Client: What is the target?

Consultant: ClpS, the adapter protein of the ATP-dependent Clp protease, from the Bacteroidota/Chlorobiota group. The site is a mostly helical surface. Every effect discussed here is an unverified prediction from a structural model.

Client: The target sequence is MSVIEKTQEIAEVEELLVDQFDLMLYNDDVNTFDHVINQLVKYCDHNVIQAEQCAYIVHHNGKCQVKHGEYDKLKPICEALLEKGLSAKIE

The starting antibody Fv, numbered sequentially along each chain, is VH: QVQLVESGPEMRKPGESLKISCKTSGYNLKDYPIAWVRQLPGKGLQWMGIIFYQRSFKRYHPSVQGHVTMSTDSSLTTAYLQWSSLKASDTGIYYCAREDIEEQLPVGLDSWGQGTLVTVSS VL: DIQLTQSPDSLAVSLGERATINCKSSQSLLLEDLKIQRLAWYQHKSGQPPKLLFFWGSTRASGVSDRFSGSGSGTDFTLTIDNLQAEDVALYYCQHSYMYLYNFGQGTKLEIK

Backbone model:
């Protein structure tokens, strides 16, 4: 088993043992679709397809999960989205 | 090689149901969305909608929302376009097409079916 | 909803000359972070399915002749066909790729004068 494979296996186990959270984006009346798409690509590691789908879902369903992970990893991303005027929340 | 093969021509009366198919090969519907585009008599190309396997996402053009249903089979090899009640104004040619994705960016409709002629008349 | 308006609706051009087709969008198609123009061009010949010519405004699709070029940005786009050949007779469409409502322009008919 390579170092890379062992590292991935350990990371998978850690994920199962650590509390996991959802970074949520909520609809607002202010931001354009392009603004939302750009921030999701930049901060949430979305490709354009994911970002466009999330922007559409937020607009029509009121909210969309944009990332999942550990609180400490999500917190700086959530703060960046808030600074850009998006309605982000960790749940 | 990527290939989309549509079902053959259909003749129907108004009010009848119809389901046409688009069989794909050379790729997996899981990885690339399928769109439907139609051409009505004397008109240009008209976007009908797009369906993605991911998130079971689909979006219809408002002019066909509630009138047609887009779907795929469980083996992810065939896409379908379905009417529960056809109208004479549905007469036209219906294309399925794949939206290509290169390096996680959408490219455009790079592969097309041959088109299905649908004729709806009394 | 984004509207695409092509001009002209039809044109006739002599063999060997240049054809120019314009497409105007009601709003910018530029995705600024990636610098991508969400605009594609298609050729539709009678009896055939449409064929992708350009995507991202100016990127040539596979198998498209060097005589064709796509240009423009934001709201104004141009398809140019140099050294017009008889096989270029077709309908030409622009299409945007904004938010899964990928409307086409109304089309431009190209004929040999």
């Amino acid at each position: 088993m390579s170092v890379i494979e062992k590292t991935q296996e350990i990371a998978e186990v850690e994920e199962l043992l650590v509390d996991q959270f959802d970074l949520m984006l909520y609809n607002d009346d202010v931001n354009t679709f392009d603004h939302v798409i750009n921030q999701l690509v930049k901060y949430c590691d979305h490709n354009v397809i994911q970002a466009e789908q999330c922007a559409y879902i937020v607009h029509h369903n009121g909210k969309c999960q944009v990332k999942h992970g550990e609180y400490d990893k999500l917190k700086p991303i959530c703060e960046a989205l808030l600074e850009k005027g998006l309605s982000a929340k960790i749940e | 090689q990527v290939q989309l093969v549509e079902s053959g021509p259909e003749m129907r009366k108004p009010g009848e149901s119809l389901k046409i198919s688009c069989k794909t090969s050379g790729y997996n519907l899981k990885d690339y969305p399928i769109a439907w585009v139609r051409q009505l008599p004397g008109k240009g190309l008209q976007w009908m909608g797009i369906i993605f396997y991911q998130r079971s996402f689909k979006r219809y053009h408002p002019s066909v929302q509630g009138h047609v249903t887009m779907s795929t089979d469980s083996s992810l090899t065939t896409a379908y376009l379905q009417w529960s009640s056809l109208k004479a104004s549905d007469t036209g040619i219906y294309y399925c097409a794949r939206e290509d994705i290169e390096e996680q960016l959408p490219v455009g409709l790079d592969s097309w079916g041959q088109g299905t002629l649908v004729t709806v008349s009394s | 909803d984004i509207q695409l308006t092509q001009s002209p609706d039809s044109l006739a051009v002599s063999l060997g000359e240049r054809a120019t087709i314009n497409c105007k969008s009601s709003q910018s198609l530029l995705l600024e972070d990636l610098k991508i123009q969400r605009l594609a061009w298609y050729q539709h010949k009678s009896g055939q399915p449409p064929k992708l010519l350009f995507f991202w405004g100016s990127t040539r699709a596979s198998g498209v002749s060097d005589r064709f070029s796509g240009s423009g940005s934001g709201t104004d786009f141009t398809l140019t066909i140099d050294n017009l050949q008889a096989e270029d007779v077709a309908l030409y469409y622009c299409q945007h790729s904004y938010m899964y409502l990928y409307n086409f322009g109304q089309g431009t008919k190209l004929e040999i004068k």

Heavy-chain Arg55 only grazes the target's Gln53, Cys54, Ile57, Cys64 and Gln65. How does Arg55 to Asn affect the favourability of binding?

Consultant: Predicted favourability rises sharply. Asn55 hydrogen-bonds to the target's Gln53, and light-chain Tyr100 gains a hydrogen bond to its Glu52. A short amide probably fits better than a long, loosely held charge. This mutant becomes the baseline.

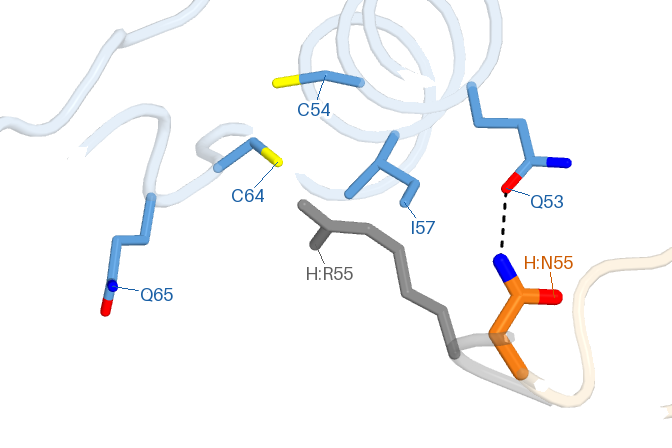
Heavy-chain Arg55 to Asn near Gln53, Cys54 and Ile57, with the old side chain gray, the new one orange and target residues blue. Here and below, any dashes link polar atoms that lie close in one sampled model; the text goes by what most predictions agree on, which may be fewer bonds.

Client: Heavy-chain Arg59 rests on the target's Tyr56. Light-chain Leu30 brushes its Asp34, and Leu31 contacts Asp34, Ile37 and Val48. Are Arg59 to Glu, Leu30 to Ser and Leu31 to Glu together a gain or a loss?

Consultant: A large predicted loss, with no reliable binding pose. Glu31 would put a negative charge beside hydrophobic residues and an aspartate, though any of the substitutions could contribute.

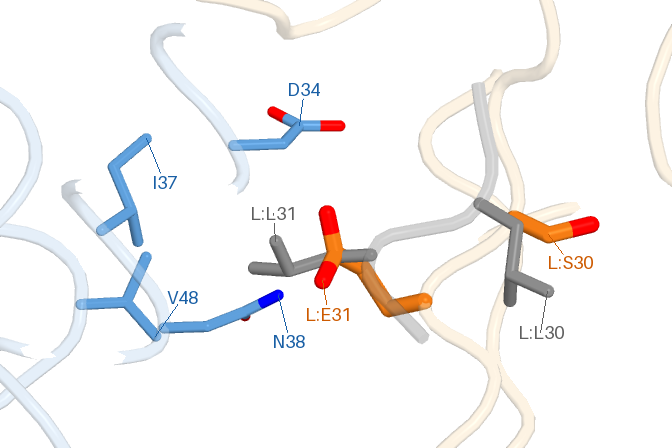
Light-chain Leu31 to Glu and Leu30 to Ser, laid onto the earlier pose near the target's Asp34, Ile37 and Val48.

Client: Heavy-chain Pro106 touches the target's Val48 and Ile49, and light-chain Met99 its Phe33, Glu52, Ala55 and Tyr56. Does binding rise with Pro106 to Phe, Met99 to Ile and heavy-chain Arg59 to Leu?

Consultant: No, it is predicted to fall steeply, and the pose is uncertain. The new residues are all hydrophobic, so greasiness alone seems insufficient.

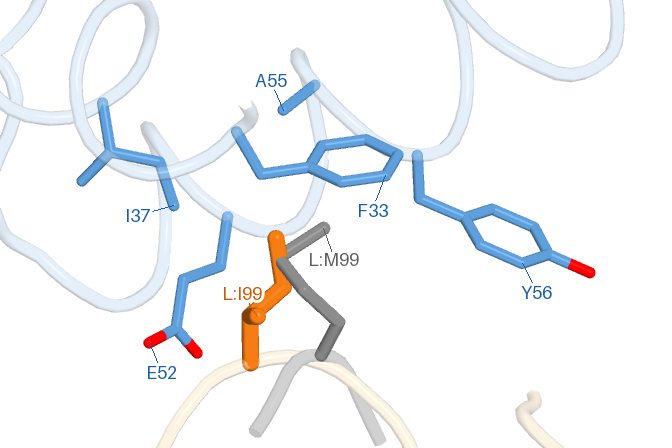
Light-chain Met99 to Ile near the target's Phe33, Glu52, Ala55 and Tyr56.

Client: Heavy-chain Gln104 touches the target's Asn47. Light-chain Tyr98 meets its Phe33, and Tyr100 its Glu52 and Gln53. Tighter or looser after Gln104 to Tyr, Tyr98 to Ile and Tyr100 to Gly?

Consultant: Much looser, in the prediction. Tyr104 adds the target's Asp45 and His46 and a backbone hydrogen bond with Val48, but Ile98 and Gly100 merely skim Glu52. Losing both light-chain rings and Tyr100's hydrogen bond probably outweighs those additions.

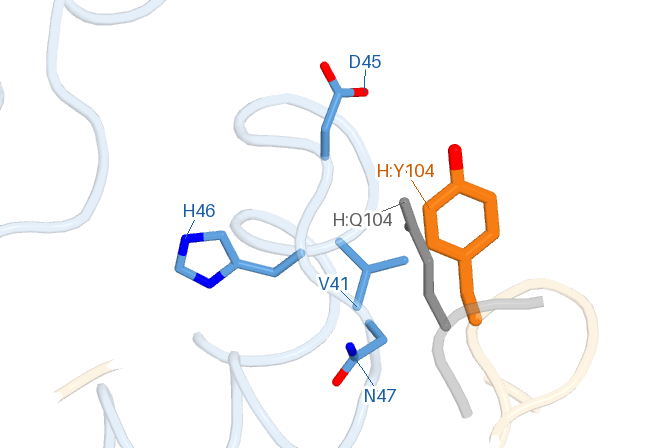
Heavy-chain Gln104 to Tyr near the target's Asp45, His46 and Asn47, with the old binder laid onto the new pose.

Client: Light-chain Arg38 forms a salt bridge with the target's Asp34. Is affinity lost or gained with Arg38 to Ser, light-chain Tyr98 to Pro and heavy-chain Arg59 to Gly?

Consultant: Predicted affinity drops greatly, and no convincing pose emerges. The mutant gives up the salt bridge and side chains that met the target's Phe33 and Tyr56, so the cost cannot be apportioned.

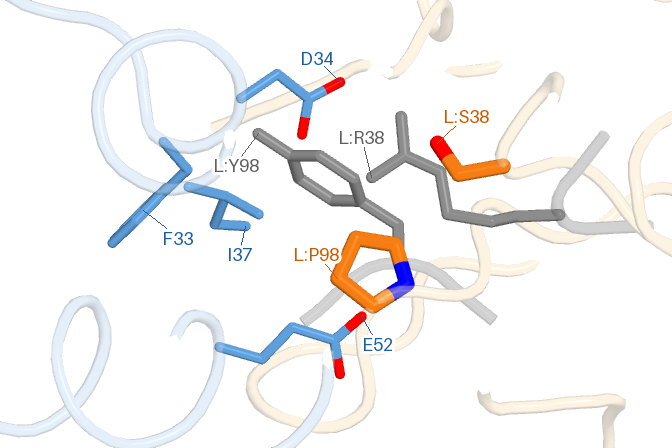
Light-chain Tyr98 to Pro and Arg38 to Ser near the target's Phe33 and Asp34.

Client: How does favourability respond to heavy-chain Gln104 to Lys alone, beside the target's Asn47?

Consultant: It is predicted to stay about level. Lysine keeps that contact, suggesting that either long polar side chain serves. The baseline retains glutamine.

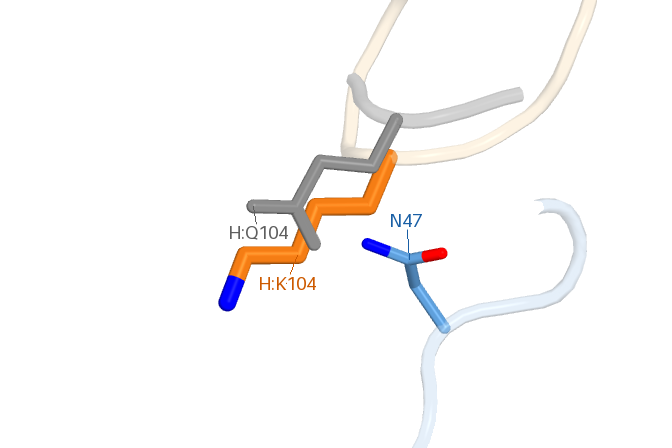
Heavy-chain Gln104 to Lys beside the target's Asn47.

Client: Light-chain Met99 lies against the target's Phe33, Glu52, Ala55 and Tyr56. Would Met99 to Leu be a gain or a loss?

Consultant: A predicted loss. Leucine keeps Phe33 and Glu52 but misses Ala55 and Tyr56, and light-chain Tyr98 loses Phe33. Methionine's longer, unbranched side chain probably reaches where leucine cannot.

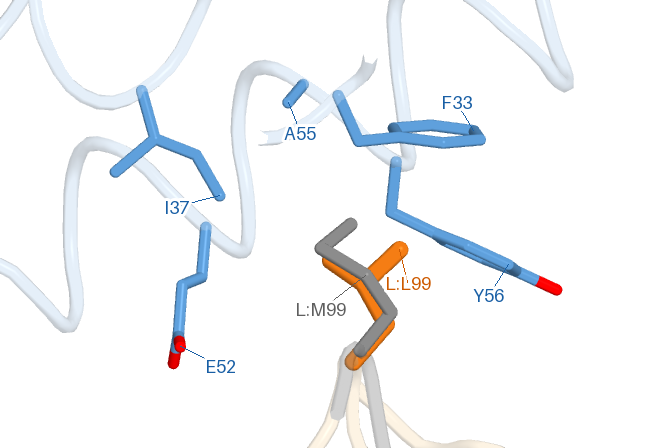
Light-chain Met99 to Leu near the target's Phe33, Glu52, Ala55 and Tyr56.

Client: Light-chain Asp33 touches the target's Asn38, and Leu34 its Val41 and Val48. Does binding rise with Asp33 to Glu, Leu34 to Val and heavy-chain Gln104 to Lys?

Consultant: Yes, predicted binding rises, and this mutant becomes the baseline. Glu33 makes a backbone hydrogen bond with Asn38 and extends to the target's Val41 and Lys42. Val34 keeps only Val48, and Lys104 stays on Asn47. Since Lys104 alone is neutral, the light-chain pair probably supplies the gain, perhaps through glutamate's extra reach.

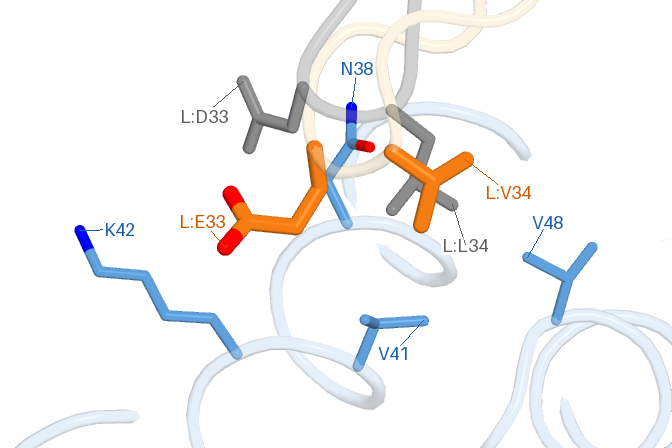
Light-chain Asp33 to Glu and Leu34 to Val near the target's Asn38, Val41, Lys42 and Val48.

Client: Heavy-chain Leu105 and Pro106 both touch the target's Val48, while heavy-chain Lys58 has no lasting contact. Tighter or looser with Lys58 to Thr, Leu105 to Tyr and Pro106 to Val?

Consultant: Looser, as modelled. Tyr105 and Val106 keep Val48, Val106 adds the target's Ile49, and Thr58 stays clear. But the pose shifts: light-chain Leu31 leaves the target's Ile37 and Val48, and heavy-chain Phe57 leaves its Tyr56. Reshaping this loop may unseat both chains.

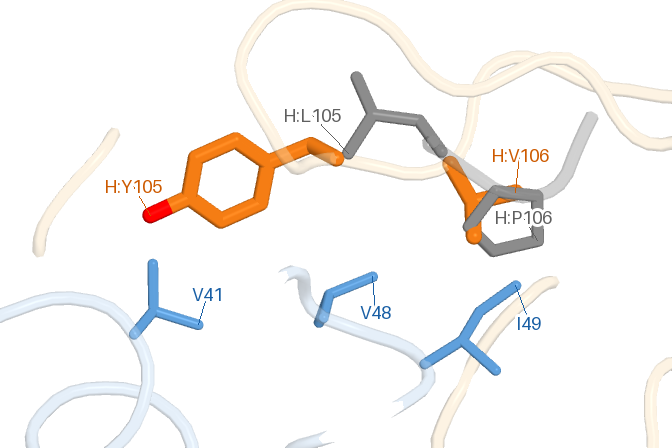
Heavy-chain Pro106 to Val and Leu105 to Tyr near the target's Val41, Val48 and Ile49.

Client: Heavy-chain Ile101 touches the target's Ile49. Is affinity lost or gained on combining Ile101 to Leu with heavy-chain Leu105 to Tyr and light-chain Met99 to Leu?

Consultant: Much predicted affinity is lost. Leu101 and Tyr105 keep their partners, but Leu99 again misses the target's Tyr56, and light-chain Tyr98 again loses its Phe33. The heavy-chain substitutions may compound the cost of Leu99.

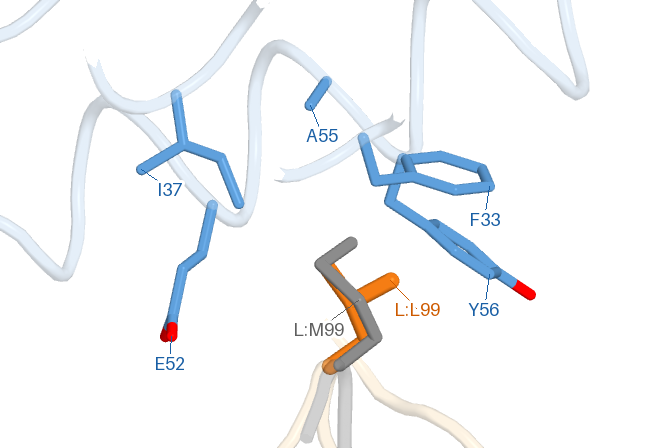
Light-chain Met99 to Leu near the target's Phe33, Glu52 and Tyr56.

Client: Light-chain Leu31 sits against the target's Ile37 and Val48. What does Leu31 to Gly do to favourability?

Consultant: Predicted favourability plunges. Glycine makes no lasting contact and the pose moves, breaking the hydrogen bonds from heavy-chain Asn55 to the target's Gln53 and from light-chain Glu33 to its Asn38. Leucine seems to be a hydrophobic anchor that positions the whole binder.

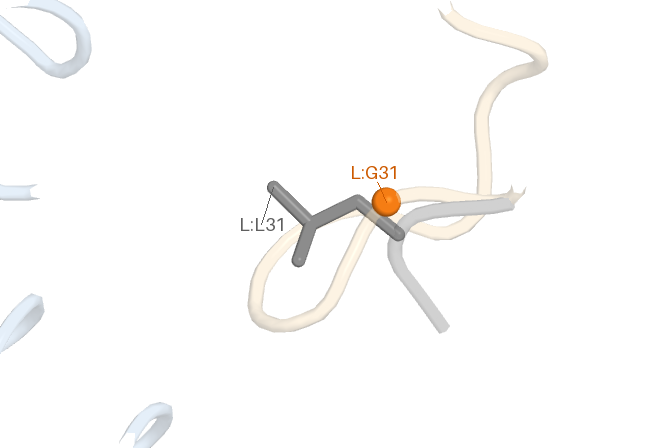
Light-chain Leu31 to Gly, with the old binder laid onto the new pose and no target residue close enough to draw.

Client: Heavy-chain Pro106 contacts the target's Val48. Is Pro106 to Val alone a gain or a loss?

Consultant: A loss, by prediction. Valine trades Val48 for the target's Ile49. Proline's ring may hold the loop in a shape that suits this surface.

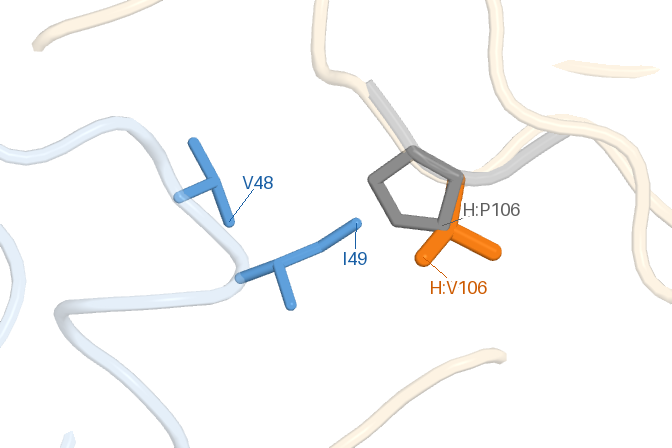
Heavy-chain Pro106 to Val near the target's Val48 and Ile49.

Client: Heavy-chain Tyr53 and Glu102 have no persistent target contacts, unlike light-chain Leu31 on Ile37 and Val48. Does binding rise with Tyr53 to Pro, Glu102 to Ile and Leu31 to Trp?

Consultant: No, predicted binding falls sharply, leaving no dependable pose. Tryptophan may be too bulky for leucine's place, or the heavy-chain substitutions may distort their loops.

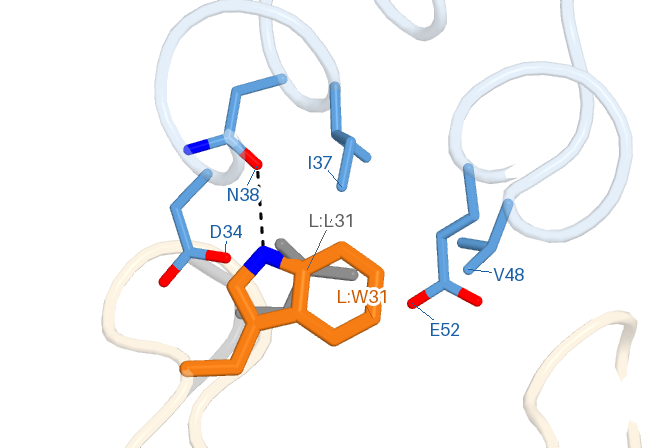
Light-chain Leu31 to Trp near the target's Asp34, Ile37 and Val48.

Client: Heavy-chain Leu105 leans on the target's Val48. Tighter or looser with only Leu105 to Tyr?

Consultant: It is expected to be looser. Tyrosine still touches Val48, so the contacts do not explain the drop.

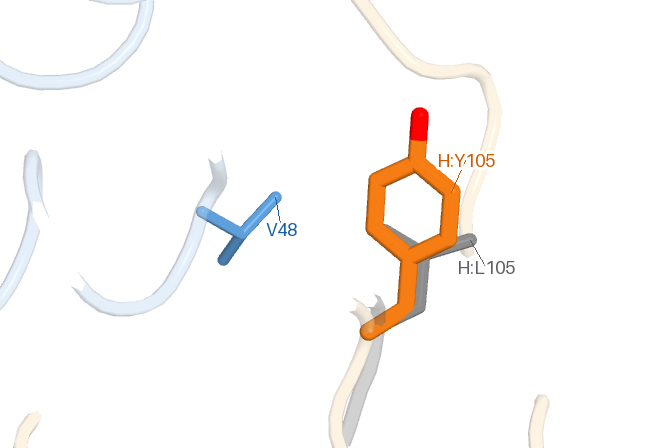
Heavy-chain Leu105 to Tyr beside the target's Val48.

Client: Heavy-chain Phe52 covers the target's Ile49. Does Phe52 to Asn lose or gain affinity?

Consultant: Predicted affinity falls a long way. Asn52 hydrogen-bonds to the target's Gln53 but abandons Ile49, and light-chain Tyr100 loses its hydrogen bond to the target's Glu52. The new polar contact apparently cannot replace the ring's hydrophobic packing.

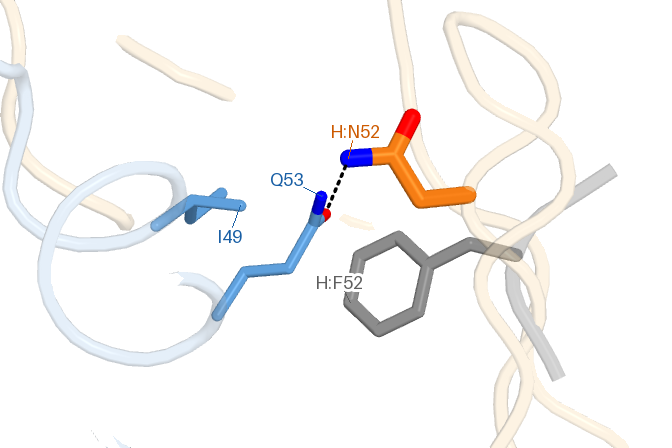
Heavy-chain Phe52 to Asn near the target's Ile49 and Gln53.

Client: Which design is best overall?

Consultant: The one carrying heavy-chain Arg55 to Asn and Gln104 to Lys with light-chain Asp33 to Glu and Leu34 to Val. It is predicted to bind far better than the start, with a confidently modelled interface.

Its sequence is VH: QVQLVESGPEMRKPGESLKISCKTSGYNLKDYPIAWVRQLPGKGLQWMGIIFYQNSFKRYHPSVQGHVTMSTDSSLTTAYLQWSSLKASDTGIYYCAREDIEEKLPVGLDSWGQGTLVTVSS VL: DIQLTQSPDSLAVSLGERATINCKSSQSLLLEEVKIQRLAWYQHKSGQPPKLLFFWGSTRASGVSDRFSGSGSGTDFTLTIDNLQAEDVALYYCQHSYMYLYNFGQGTKLEIK

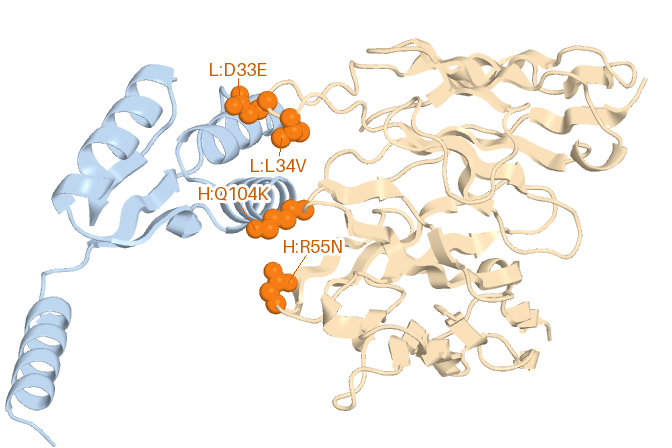
The final complex, target pale blue and binder pale orange, with side chains that differ from the start as orange spheres.

Client: What does this target want from a binder?

Consultant: The predictions favor well-fitted nonpolar side chains over its Ile37, Val48 and Ile49: leucine at light-chain 31, and phenylalanine, leucine and proline at heavy-chain 52, 105 and 106. They also favor a flexible methionine at light-chain 99, spanning the target's Phe33 and Tyr56.

For polar contacts, they favor a short amide at heavy-chain 55 for the target's Gln53, while heavy-chain 104 accepts glutamine or lysine. Light-chain Glu33 with Val34 looks helpful as a pair. Light-chain Arg38, Tyr98 and Tyr100 and heavy-chain Arg59 seem worth keeping, though they change only in combinations.

They disfavor stripping hydrophobic anchors, trading them for polar groups, or assuming that one nonpolar shape can stand in for another.